# Nanobody mutants against an R3H domain-containing protein from Pasteurellaceae

Target sequence: MNKALSVMTELSRLPISTQRRFIHEIAREFSQGKIPLHSSILPRYDELNHNEKRTFYFVLMEHMEKDDVGRSLIK

Starting nanobody, numbered sequentially along the chain: QVQLQESGGGLVQAGGSLRLSCAASERLSSIEYVGWFRQAPGREREFLAQIQLRDGSTYYAESVKDRTTISRDNAKNTVYLEMNNLNADDTGIYFCAALVRRPSRGGRLVAYWGQGTQVTVSS

In silico complex, binder last:
Amino acid sequence: MNKALSVMTELSRLPISTQRRFIHEIAREFSQGKIPLHSSILPRYDELNHNEKRTFYFVLMEHMEKDDVGRSLIK
Amino acid sequence: QVQLQESGGGLVQAGGSLRLSCAASERLSSIEYVGWFRQAPGREREFLAQIQLRDGSTYYAESVKDRTTISRDNAKNTVYLEMNNLNADDTGIYFCAALVRRPSRGGRLVAYWGQGTQVTVSS
Repeated sequence: MNKALSVMTELSRLPISTQRRFIHEIAREFSQGKIPLHSSILPRYDELNHNEKRTFYFVLMEHMEKDDVGRSLIK
Repeated sequence: QVQLQESGGGLVQAGGSLRLSCAASERLSSIEYVGWFRQAPGREREFLAQIQLRDGSTYYAESVKDRTTISRDNAKNTVYLEMNNLNADDTGIYFCAALVRRPSRGGRLVAYWGQGTQVTVSS
């Protein structure tokens, strides 16, 4: 089972405004050189280890590039 | 748009080493982070190493940190991955990715991925 894909799928099922809030929070922390350890918005994120969280960041930022309106296209 | 091209893959014997290159279409000074990943068939992409280009700081996945080095050459707009003591589990497609701050996105980081280079470790 691909944990990062499963977490992304769960994110894609949240309301769009919630998805945007999560993405903004995560991207902000990463732009400060940090990898957040916890998320109250997406609890499954906490299940990822540090390496999985870094993979998740890079893949998530790719999805944001493909959706200029800020919507997650996690499929 | 940042374009990335990986090179240096191929067939390597177990116990050997690889040195991969990630050539960027922009100056490295315009890129915040470069990461290296790999993907074996049927598995998710696995993070290997990251370099922050502003200050040169690095971070490595624990499983490979003892045999892996990420580095850069600003003059060539290229980031490198070296990995020693290879084994069959290192077989896969190796990707580099760049995180770039885009002013049009309120300074948000955006990721660009290379197309990957195949590394096959024979035993």

Every structure and every effect on binding described here is a computed estimate, and none has been measured.

1. Does combining Y33L, Y59D and R108M sacrifice binding strength? No, predicted strength stays about the same. The mutations fall in the binder's CDR1, CDR2 and CDR3 loops, respectively. Neither this mutant nor the starting design settles into a reliable position on the target, so there are no contacts to compare. The starting design is kept.

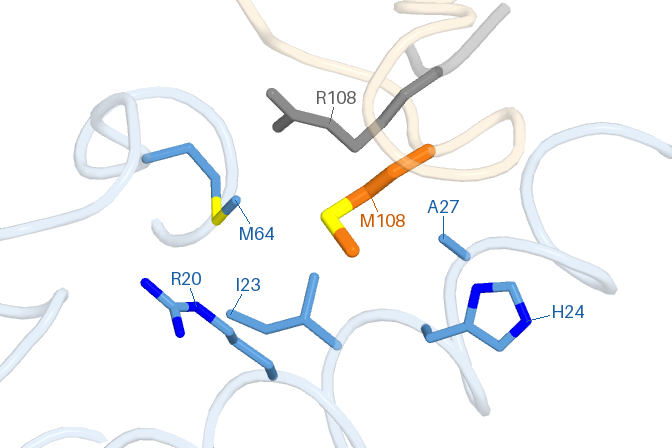
R108M is shown near target Ile23, His24 and Ala27, with the old side chain gray, the new one orange and target residues blue, as in all close-ups. Only one of the repeated predictions is pictured each time, with dashes for its possible hydrogen bonds; the text counts only contacts that most of the models share.

2. Is the A111R mutant a stronger or weaker binder than the starting design? Weaker, according to the prediction. A small CDR3 side chain becomes long and positively charged, but neither version docks convincingly, so contacts cannot explain the drop. The mutation is set aside.

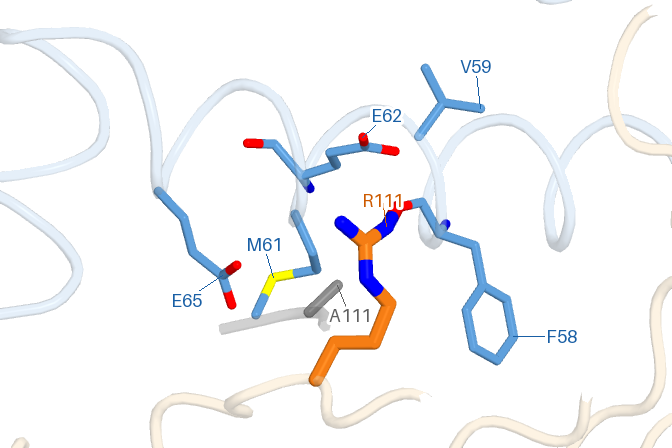
A111R is shown with target Phe58, Met61, Glu62 and Glu65.

3. Does R108V tend to improve or spoil binding to the target? It improves predicted binding greatly. The nanobody now takes up a well-defined position, with its CDR3 residue Val108 resting against Ala27 on a target helix. A compact, nonpolar side chain probably suits this spot better than a long, charged arginine. Methionine gave no such gain in mutant 1, though it came with other changes. This becomes the best design so far.

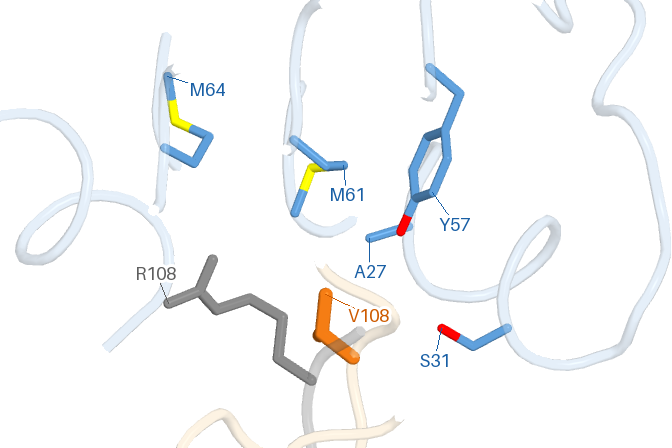
R108V is shown with target Ala27, Ser31, Tyr57 and Met61.

4. Would Y33T, Y59W and L99P together be a gain or a loss for binding? A large predicted loss. Beforehand, binder Tyr33 grazes target Gly33, binder Tyr59 lies against target Arg54, and Leu99 in CDR3 packs against target Tyr57 and Phe58. Afterward, no dependable binding position remains. Proline could remove that hydrophobic packing and distort the base of the loop, but its effect cannot be separated from the others. None is kept.

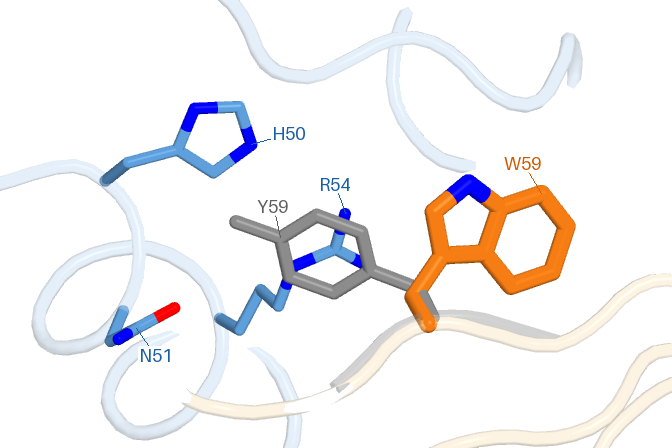
Y59W is overlaid on the earlier design's pose, beside target His50, Asn51 and Arg54.

5. Does the combination of G35W, R101Y and L109H favor or disfavor binding? It strongly disfavors binding in the prediction. In the best design so far, Gly35 in CDR1 just reaches target Phe58. In CDR3, Arg101 hydrogen-bonds to the backbone of target Ser31, while Leu109 packs on that serine and uses its own backbone to bond with target Ser31 and Tyr57. The mutant cannot be placed with confidence. Tryptophan may be too bulky for the space a glycine occupied, though any of the mutations could be responsible, and all are dropped.

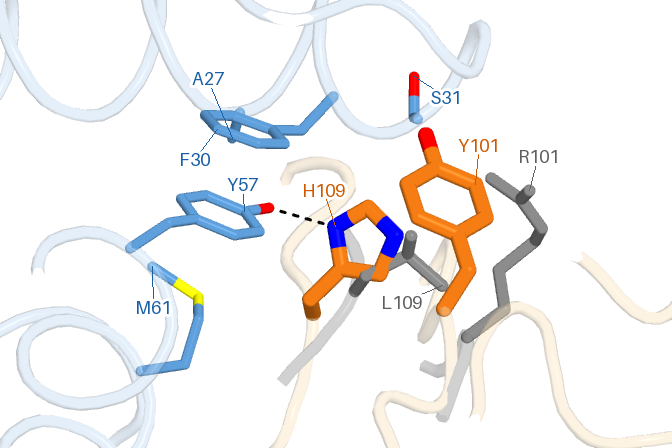
L109H and R101Y are shown with target Phe30, Ser31, Tyr57 and Met61.

6. True or false: would G106E cost the binder some of its binding? True, the predicted cost is large. Gly106 in CDR3 has no lasting contact with the target, and glutamate only brushes target His24. Binder Tyr33 gains a hydrogen bond to the backbone of target Gly33, but binder Arg102 loses its salt bridge to target Glu65. Replacing a flexible glycine may rearrange this version of the loop. Gly106 stays.

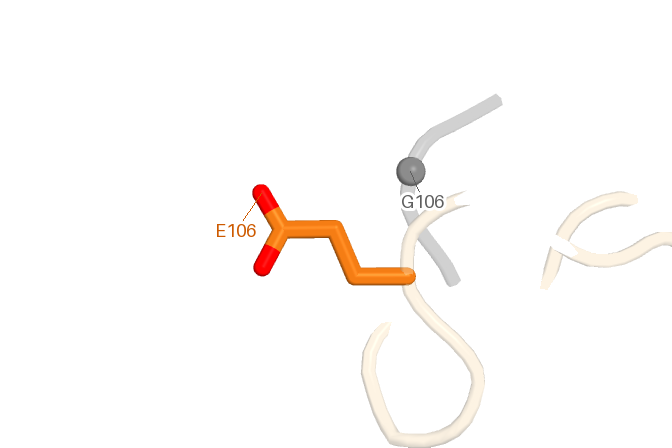
G106E is shown with no target residue close enough to be drawn.

7. Does pairing S104D with R105S sacrifice binding strength? No, predicted strength improves. In CDR3, Ser104 skims target Lys75, whereas Asp104 makes no consistent contact. Binder Arg105 forms a salt bridge with target Glu65 and packs against target Arg71 and Ile74, which puts its positive charge close to that of Arg71. Ser105 only grazes target Ile74 and Lys75, and the backbone of binder Gly107 gains a hydrogen bond to target Ser31. Relief of charge repulsion may outweigh the lost salt bridge, although neither mutation is tested alone. Both enter the best design so far.

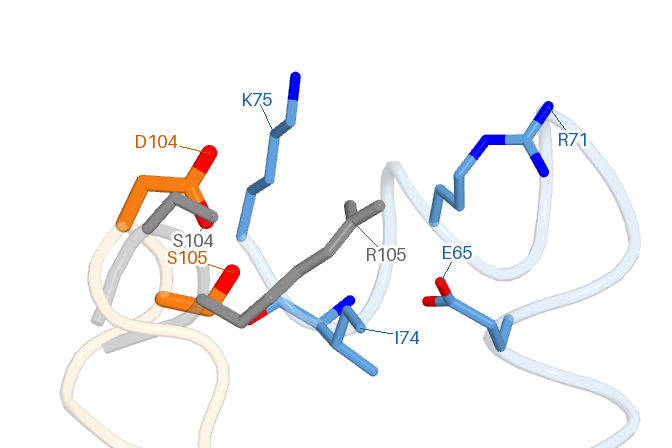
R105S and S104D are shown with target Glu65, Arg71, Ile74 and Lys75.

8. Is the mutant with S105N, V110I and A111T stronger or weaker than the best design so far? It is predicted to be much weaker. These CDR3 side chains all grow: Asn105 packs on target Ile74, and Ile110 adds that residue to valine's contact with target Glu65. Thr111 keeps alanine's packing against target Phe58, Met61 and Glu62, but trades a backbone-to-backbone hydrogen bond with Met61 for a bond to the Phe58 backbone. Binder Arg101 and Gly107 lose their bonds to target Ser31, and binder Trp113 loses its bond to the target Phe58 backbone. The added bulk may push the loop out of place, and the mutations are discarded.

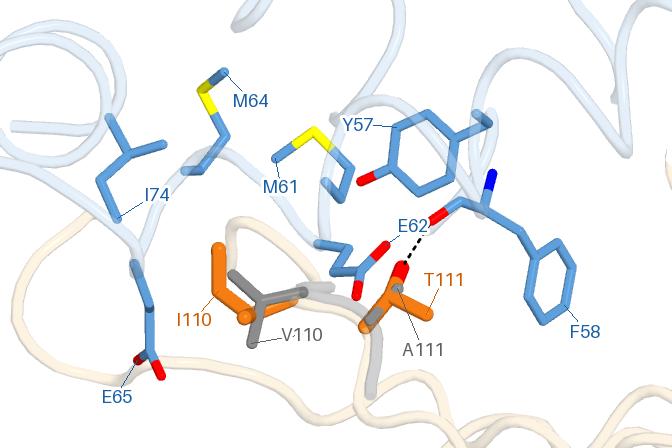
A111T and V110I are shown with target Phe58, Met61, Glu62, Glu65 and Ile74.

9. Do Q52K, G106E and V110T together tend to improve or spoil binding? They are expected to spoil it badly. Binder positions 52, in CDR2, and 106 make no persistent target contact before or after, and Thr110 packs on target Glu65 as valine does. Nearby, however, hydrogen bonds disappear between binder Arg101 and target Ser31, binder Leu109 and target Tyr57, and binder Tyr112 and target Glu65. This mutant alone cannot show which mutation disturbs CDR3, and none is carried forward.

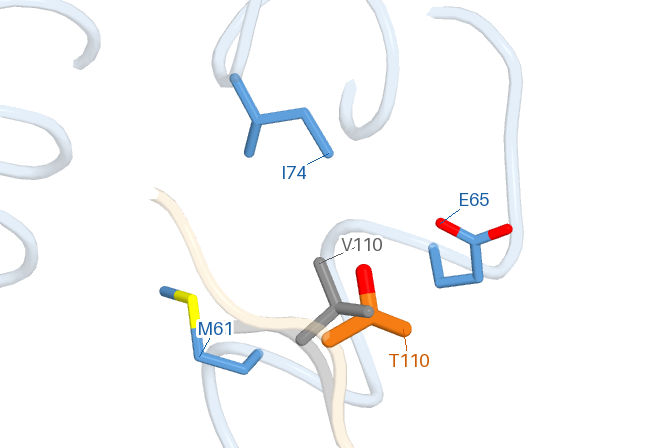
V110T is shown with target Met61, Glu65 and Ile74.

10. Would V110T by itself be a gain or a loss? A large loss, as modelled. Threonine has nearly valine's shape and still lies against target Glu65, but it carries a hydroxyl in place of a methyl group. Binder Tyr112 again loses its hydrogen bond to target Glu65, and binder Arg101 and Gly107 let go of target Ser31. Valine's nonpolar surface probably helps seat the loop, and this mutation could be enough to explain mutant 9. Val110 stays.

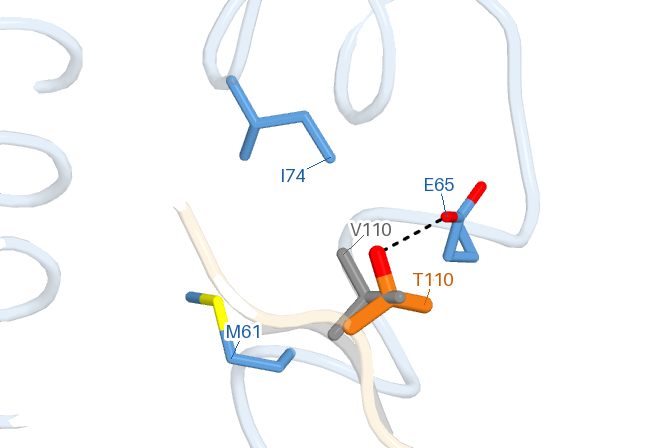
The lone V110T mutation is shown with target Met61, Glu65 and Ile74.

11. Does Y33L with Q50E favor or disfavor binding? The pair is predicted to disfavor it strongly. Binder Leu33 packs on target Phe58, whereas tyrosine just touches target Gly33. In CDR2, the hydrogen bond from Gln50 to target Arg54 becomes a salt bridge from Glu50. That looks attractive, but binder Arg102 loses its own salt bridge to target Glu65, and binder Gly107 and Leu109 lose their bond to target Ser31 and packing on target Tyr57, respectively. The new contacts apparently fail to make up for a reseated CDR3, and both mutations are dropped.

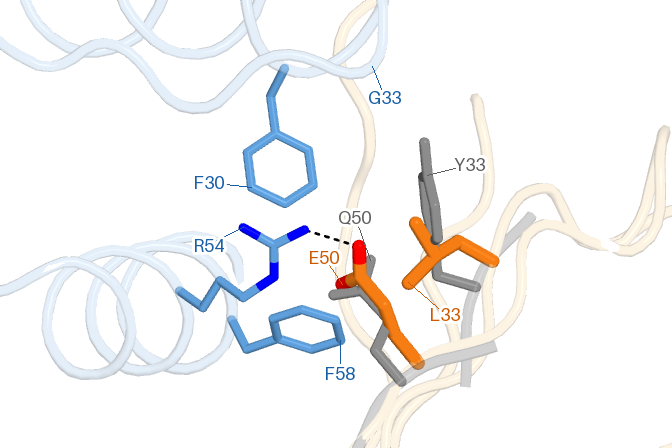
Q50E and Y33L are shown with target Phe30, Gly33, Arg54 and Phe58.

12. True or false: would R102Y, S105E and L109Y cost the binder some binding? True, predicted binding falls. Binder Tyr102 packs against target Ile74 and Lys75, giving up arginine's salt bridge to target Glu65, and Glu105 loses serine's light contacts. Binder Tyr109 packs on target Phe30 and Tyr57, but lacks leucine's contact with target Ser31 and its backbone bond to Tyr57. Binder Arg101 and Gly107 also lose their bonds to target Ser31. The aromatic packing seems a poor exchange for these polar contacts, so the best design so far stands.

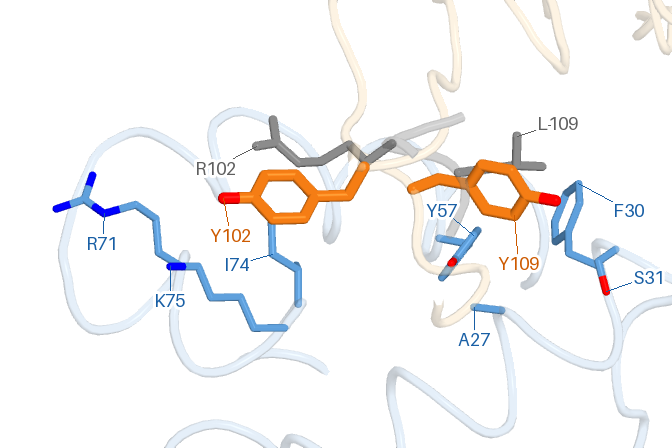
L109Y and R102Y are shown with target Phe30, Ser31, Tyr57, Ile74 and Lys75.

13. Does the combination of Y33D, Q52K and V110T sacrifice binding strength? Yes, a great deal in the prediction. The nanobody shifts on the target. Its Asp33 makes no stable contact, Lys52 skims target Phe30, Ser31 and Gly33, and Thr110 leaves target Glu65 to graze Met61. The binder's Arg102 salt bridge and its Arg101 and Gly107 bonds to target Ser31 vanish. V110T is harmful alone and is a likely contributor here. Nothing is kept.

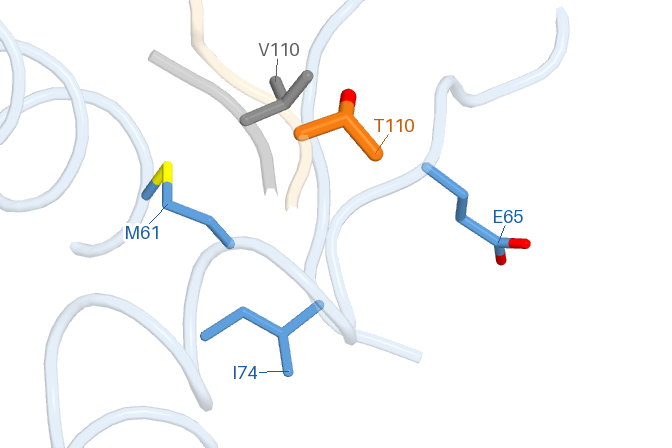
V110T from this combination is shown with target Met61, Glu65 and Ile74.

14. Is the mutant with Y59Q and L109Y stronger or weaker than the best design so far? Weaker, by prediction. Binder Tyr59 hydrogen-bonds to target His50 and packs against both His50 and Arg54, while glutamine offers only a hydrogen bond to Arg54. Binder Tyr109 adds packing on target Phe30 but again lacks the backbone bond to target Tyr57, and the Arg101 and Gly107 bonds to target Ser31 go too. The resemblance to mutant 12 suggests that a large ring at 109 unsettles the loop, though it is never tested alone. Both mutations are rejected.

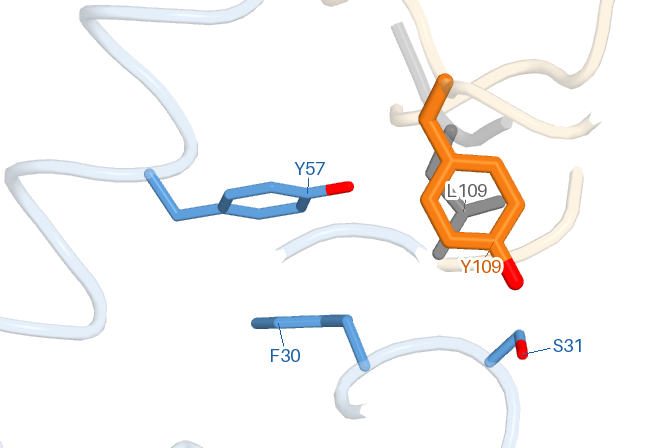
L109Y is shown with target Phe30, Ser31 and Tyr57.

15. Does G106E tend to improve or spoil binding now that the binder carries Asp104 and Ser105? It still spoils predicted binding, though less severely. Neither glycine nor glutamate holds a target contact here. Binder Arg102 and Val108 gain packing on target Ile74, while binder Arg101 loses its bond to the target Ser31 backbone. In this setting, glutamate seems to disturb the loop without finding a partner, and it is not adopted.

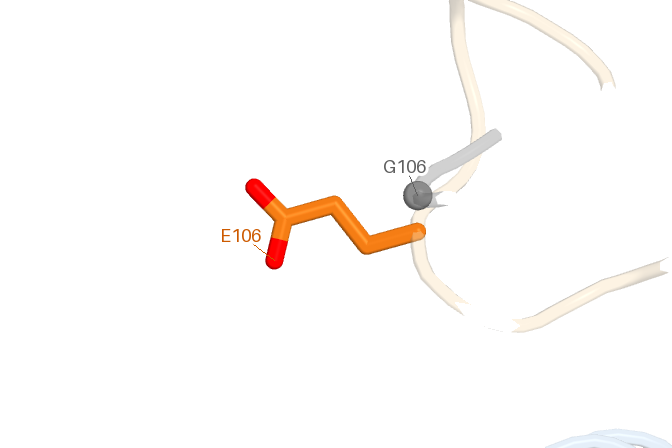
G106E is shown in this setting, with no target residue near enough to be drawn.

16. Would Y33R, Y59S and S105T together be a gain or a loss? Neither one, as predicted binding is about level. Binder Arg33 replaces tyrosine's light touch on target Gly33 with hydrogen bonds to the backbone of target Phe30 and Ser31, and Thr105 packs more fully on target Ile74. Meanwhile, binder Ser59 loses tyrosine's hold on target His50 and only grazes Arg54, and binder Gln50 loses its bond to that arginine. Gains and losses may cancel. The best design so far is unchanged.

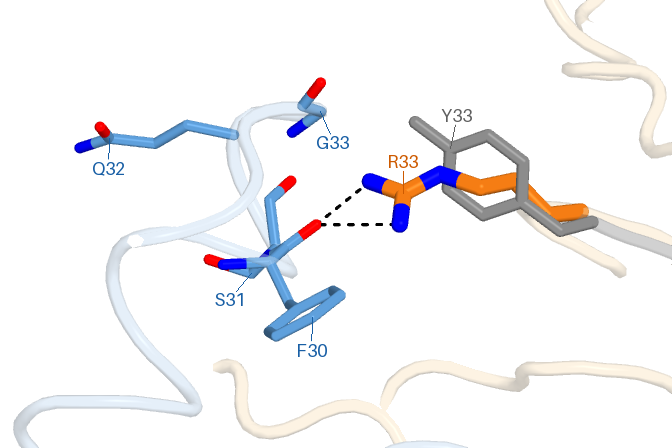
Y33R is shown with target Phe30, Ser31, Gln32 and Gly33.

17. Does the combination of L99P, S105T and V110T favor or disfavor binding? It is computed to disfavor binding heavily. The nanobody no longer docks reliably, so the packing of its Leu99 on target Tyr57 and Phe58 and of its Val110 on target Glu65 has no clear replacement. Thr105 is tolerated in mutant 16, whereas V110T is harmful alone and L99P also accompanies the loss of docking in mutant 4. Those are the likelier causes, and the whole set is dropped.

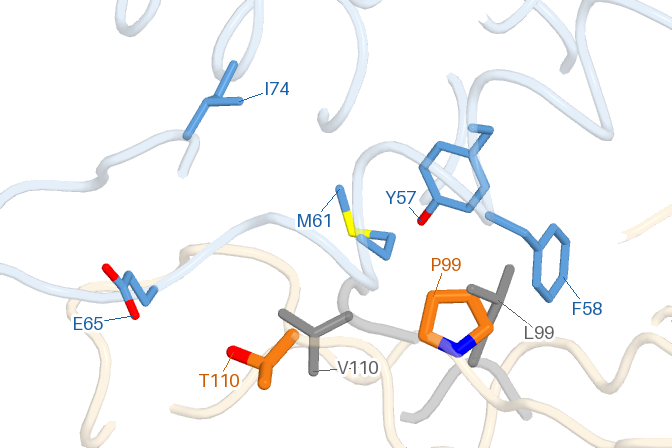
L99P and V110T are shown with target Tyr57, Phe58, Met61 and Glu65.

18. True or false: would Y33F, G35V and Y59F cost the binder some binding? True, the expected loss is large, and no trustworthy docked position remains. The phenylalanines keep their rings but lack hydroxyls, including the one presumably linking binder Tyr59 to target His50. Serine at 59 also loses that bond in mutant 16 without a collapse, which casts some suspicion on Val35. Like tryptophan in mutant 5, it may crowd the space beside target Phe58. None of the mutations is retained.

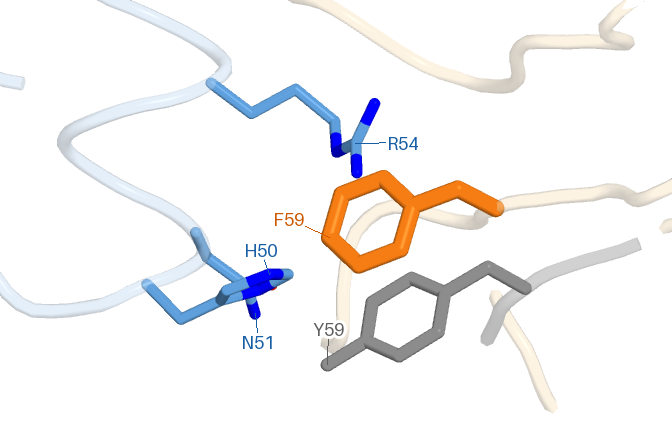
Y59F is shown with target His50, Asn51 and Arg54.

19. Does combining Q52K, G106E and L109P sacrifice binding strength? No, predicted strength improves. Binder positions 52 and 106 previously had no lasting contacts, but Lys52 now hydrogen-bonds to the target Ser31 backbone and Glu106 packs against target Lys75. Binder Pro109 packs on target Tyr57 and Met61, giving up leucine's contact with target Ser31 and its backbone bond to Tyr57. Binder Tyr33 gains packing and a hydrogen bond with target Phe30, while binder Arg101 and Gly107 release target Ser31. Since G106E hurts alone, proline may set the loop in a shape that accommodates it, but no mutation can be credited separately. All are kept.

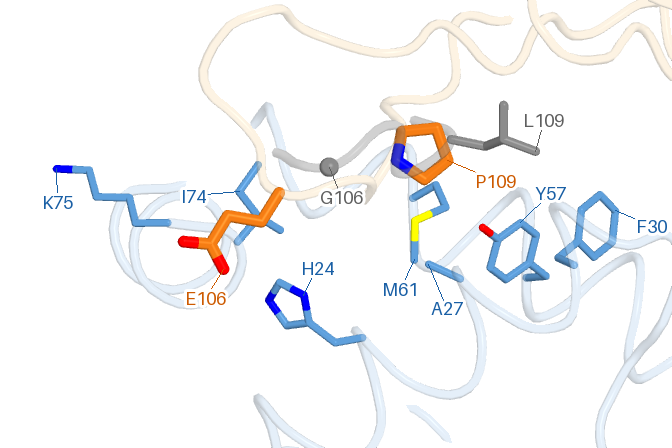
L109P and G106E are shown with target Phe30, Tyr57, Met61, Ile74 and Lys75.

Mutant 19 is the best design overall, carrying Q52K, S104D, R105S, G106E, R108V and L109P. It has a confidently modelled interface and is predicted to bind far better than the starting design.

Final sequence: QVQLQESGGGLVQAGGSLRLSCAASERLSSIEYVGWFRQAPGREREFLAQIKLRDGSTYYAESVKDRTTISRDNAKNTVYLEMNNLNADDTGIYFCAALVRRPDSEGVPVAYWGQGTQVTVSS

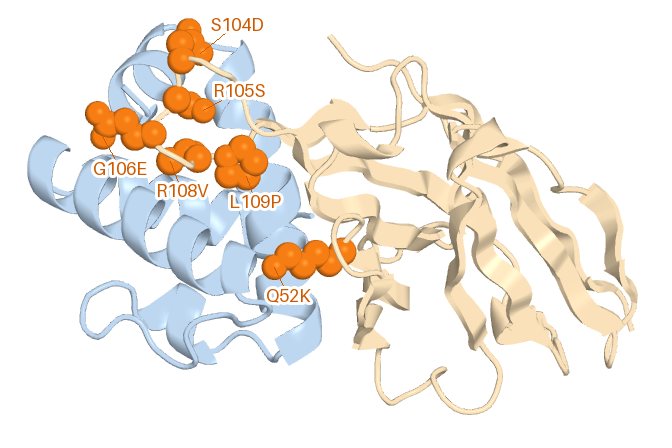
The whole final complex is shown with the target pale blue, the binder pale orange and the side chains that differ from the start as orange spheres.

For this target, the predictions favor a binder that covers the helical surface around target Phe30, Tyr57, Phe58 and Met61 with closely fitting nonpolar side chains. In CDR3, Ala97, Leu99, Pro109 and Ala111 do this, supported by framework Phe37 and Trp113. Valine at binder position 108 is the clearest single gain, and it finally sits among target Ile23, His24, Met61 and Ile74. Binder position 110, beside target Glu65, also favors valine.

Around this core, the predictions favor side chains that can hydrogen-bond. Binder Tyr33 and Lys52 reach the target backbone at Phe30, Ser31 and Gly33, and binder Gln50 bonds to target Arg54, against which binder Phe47 and Tyr59 pack. Binder Tyr112 and Trp113 bond to target Glu65 and Glu62, respectively, and framework Glu44 holds the backbone at the target's N-terminus. Near target Arg71, a small neutral residue at binder position 105 appears preferable to arginine.

The predictions argue against arginine at binder position 108, threonine at 110, and glutamate at 106 without accompanying changes. Less certainly, they disfavor proline at 99, tyrosine at 109 and larger side chains at 35 or 111. An added contact or salt bridge seems worthwhile only when the rest of CDR3 stays well seated.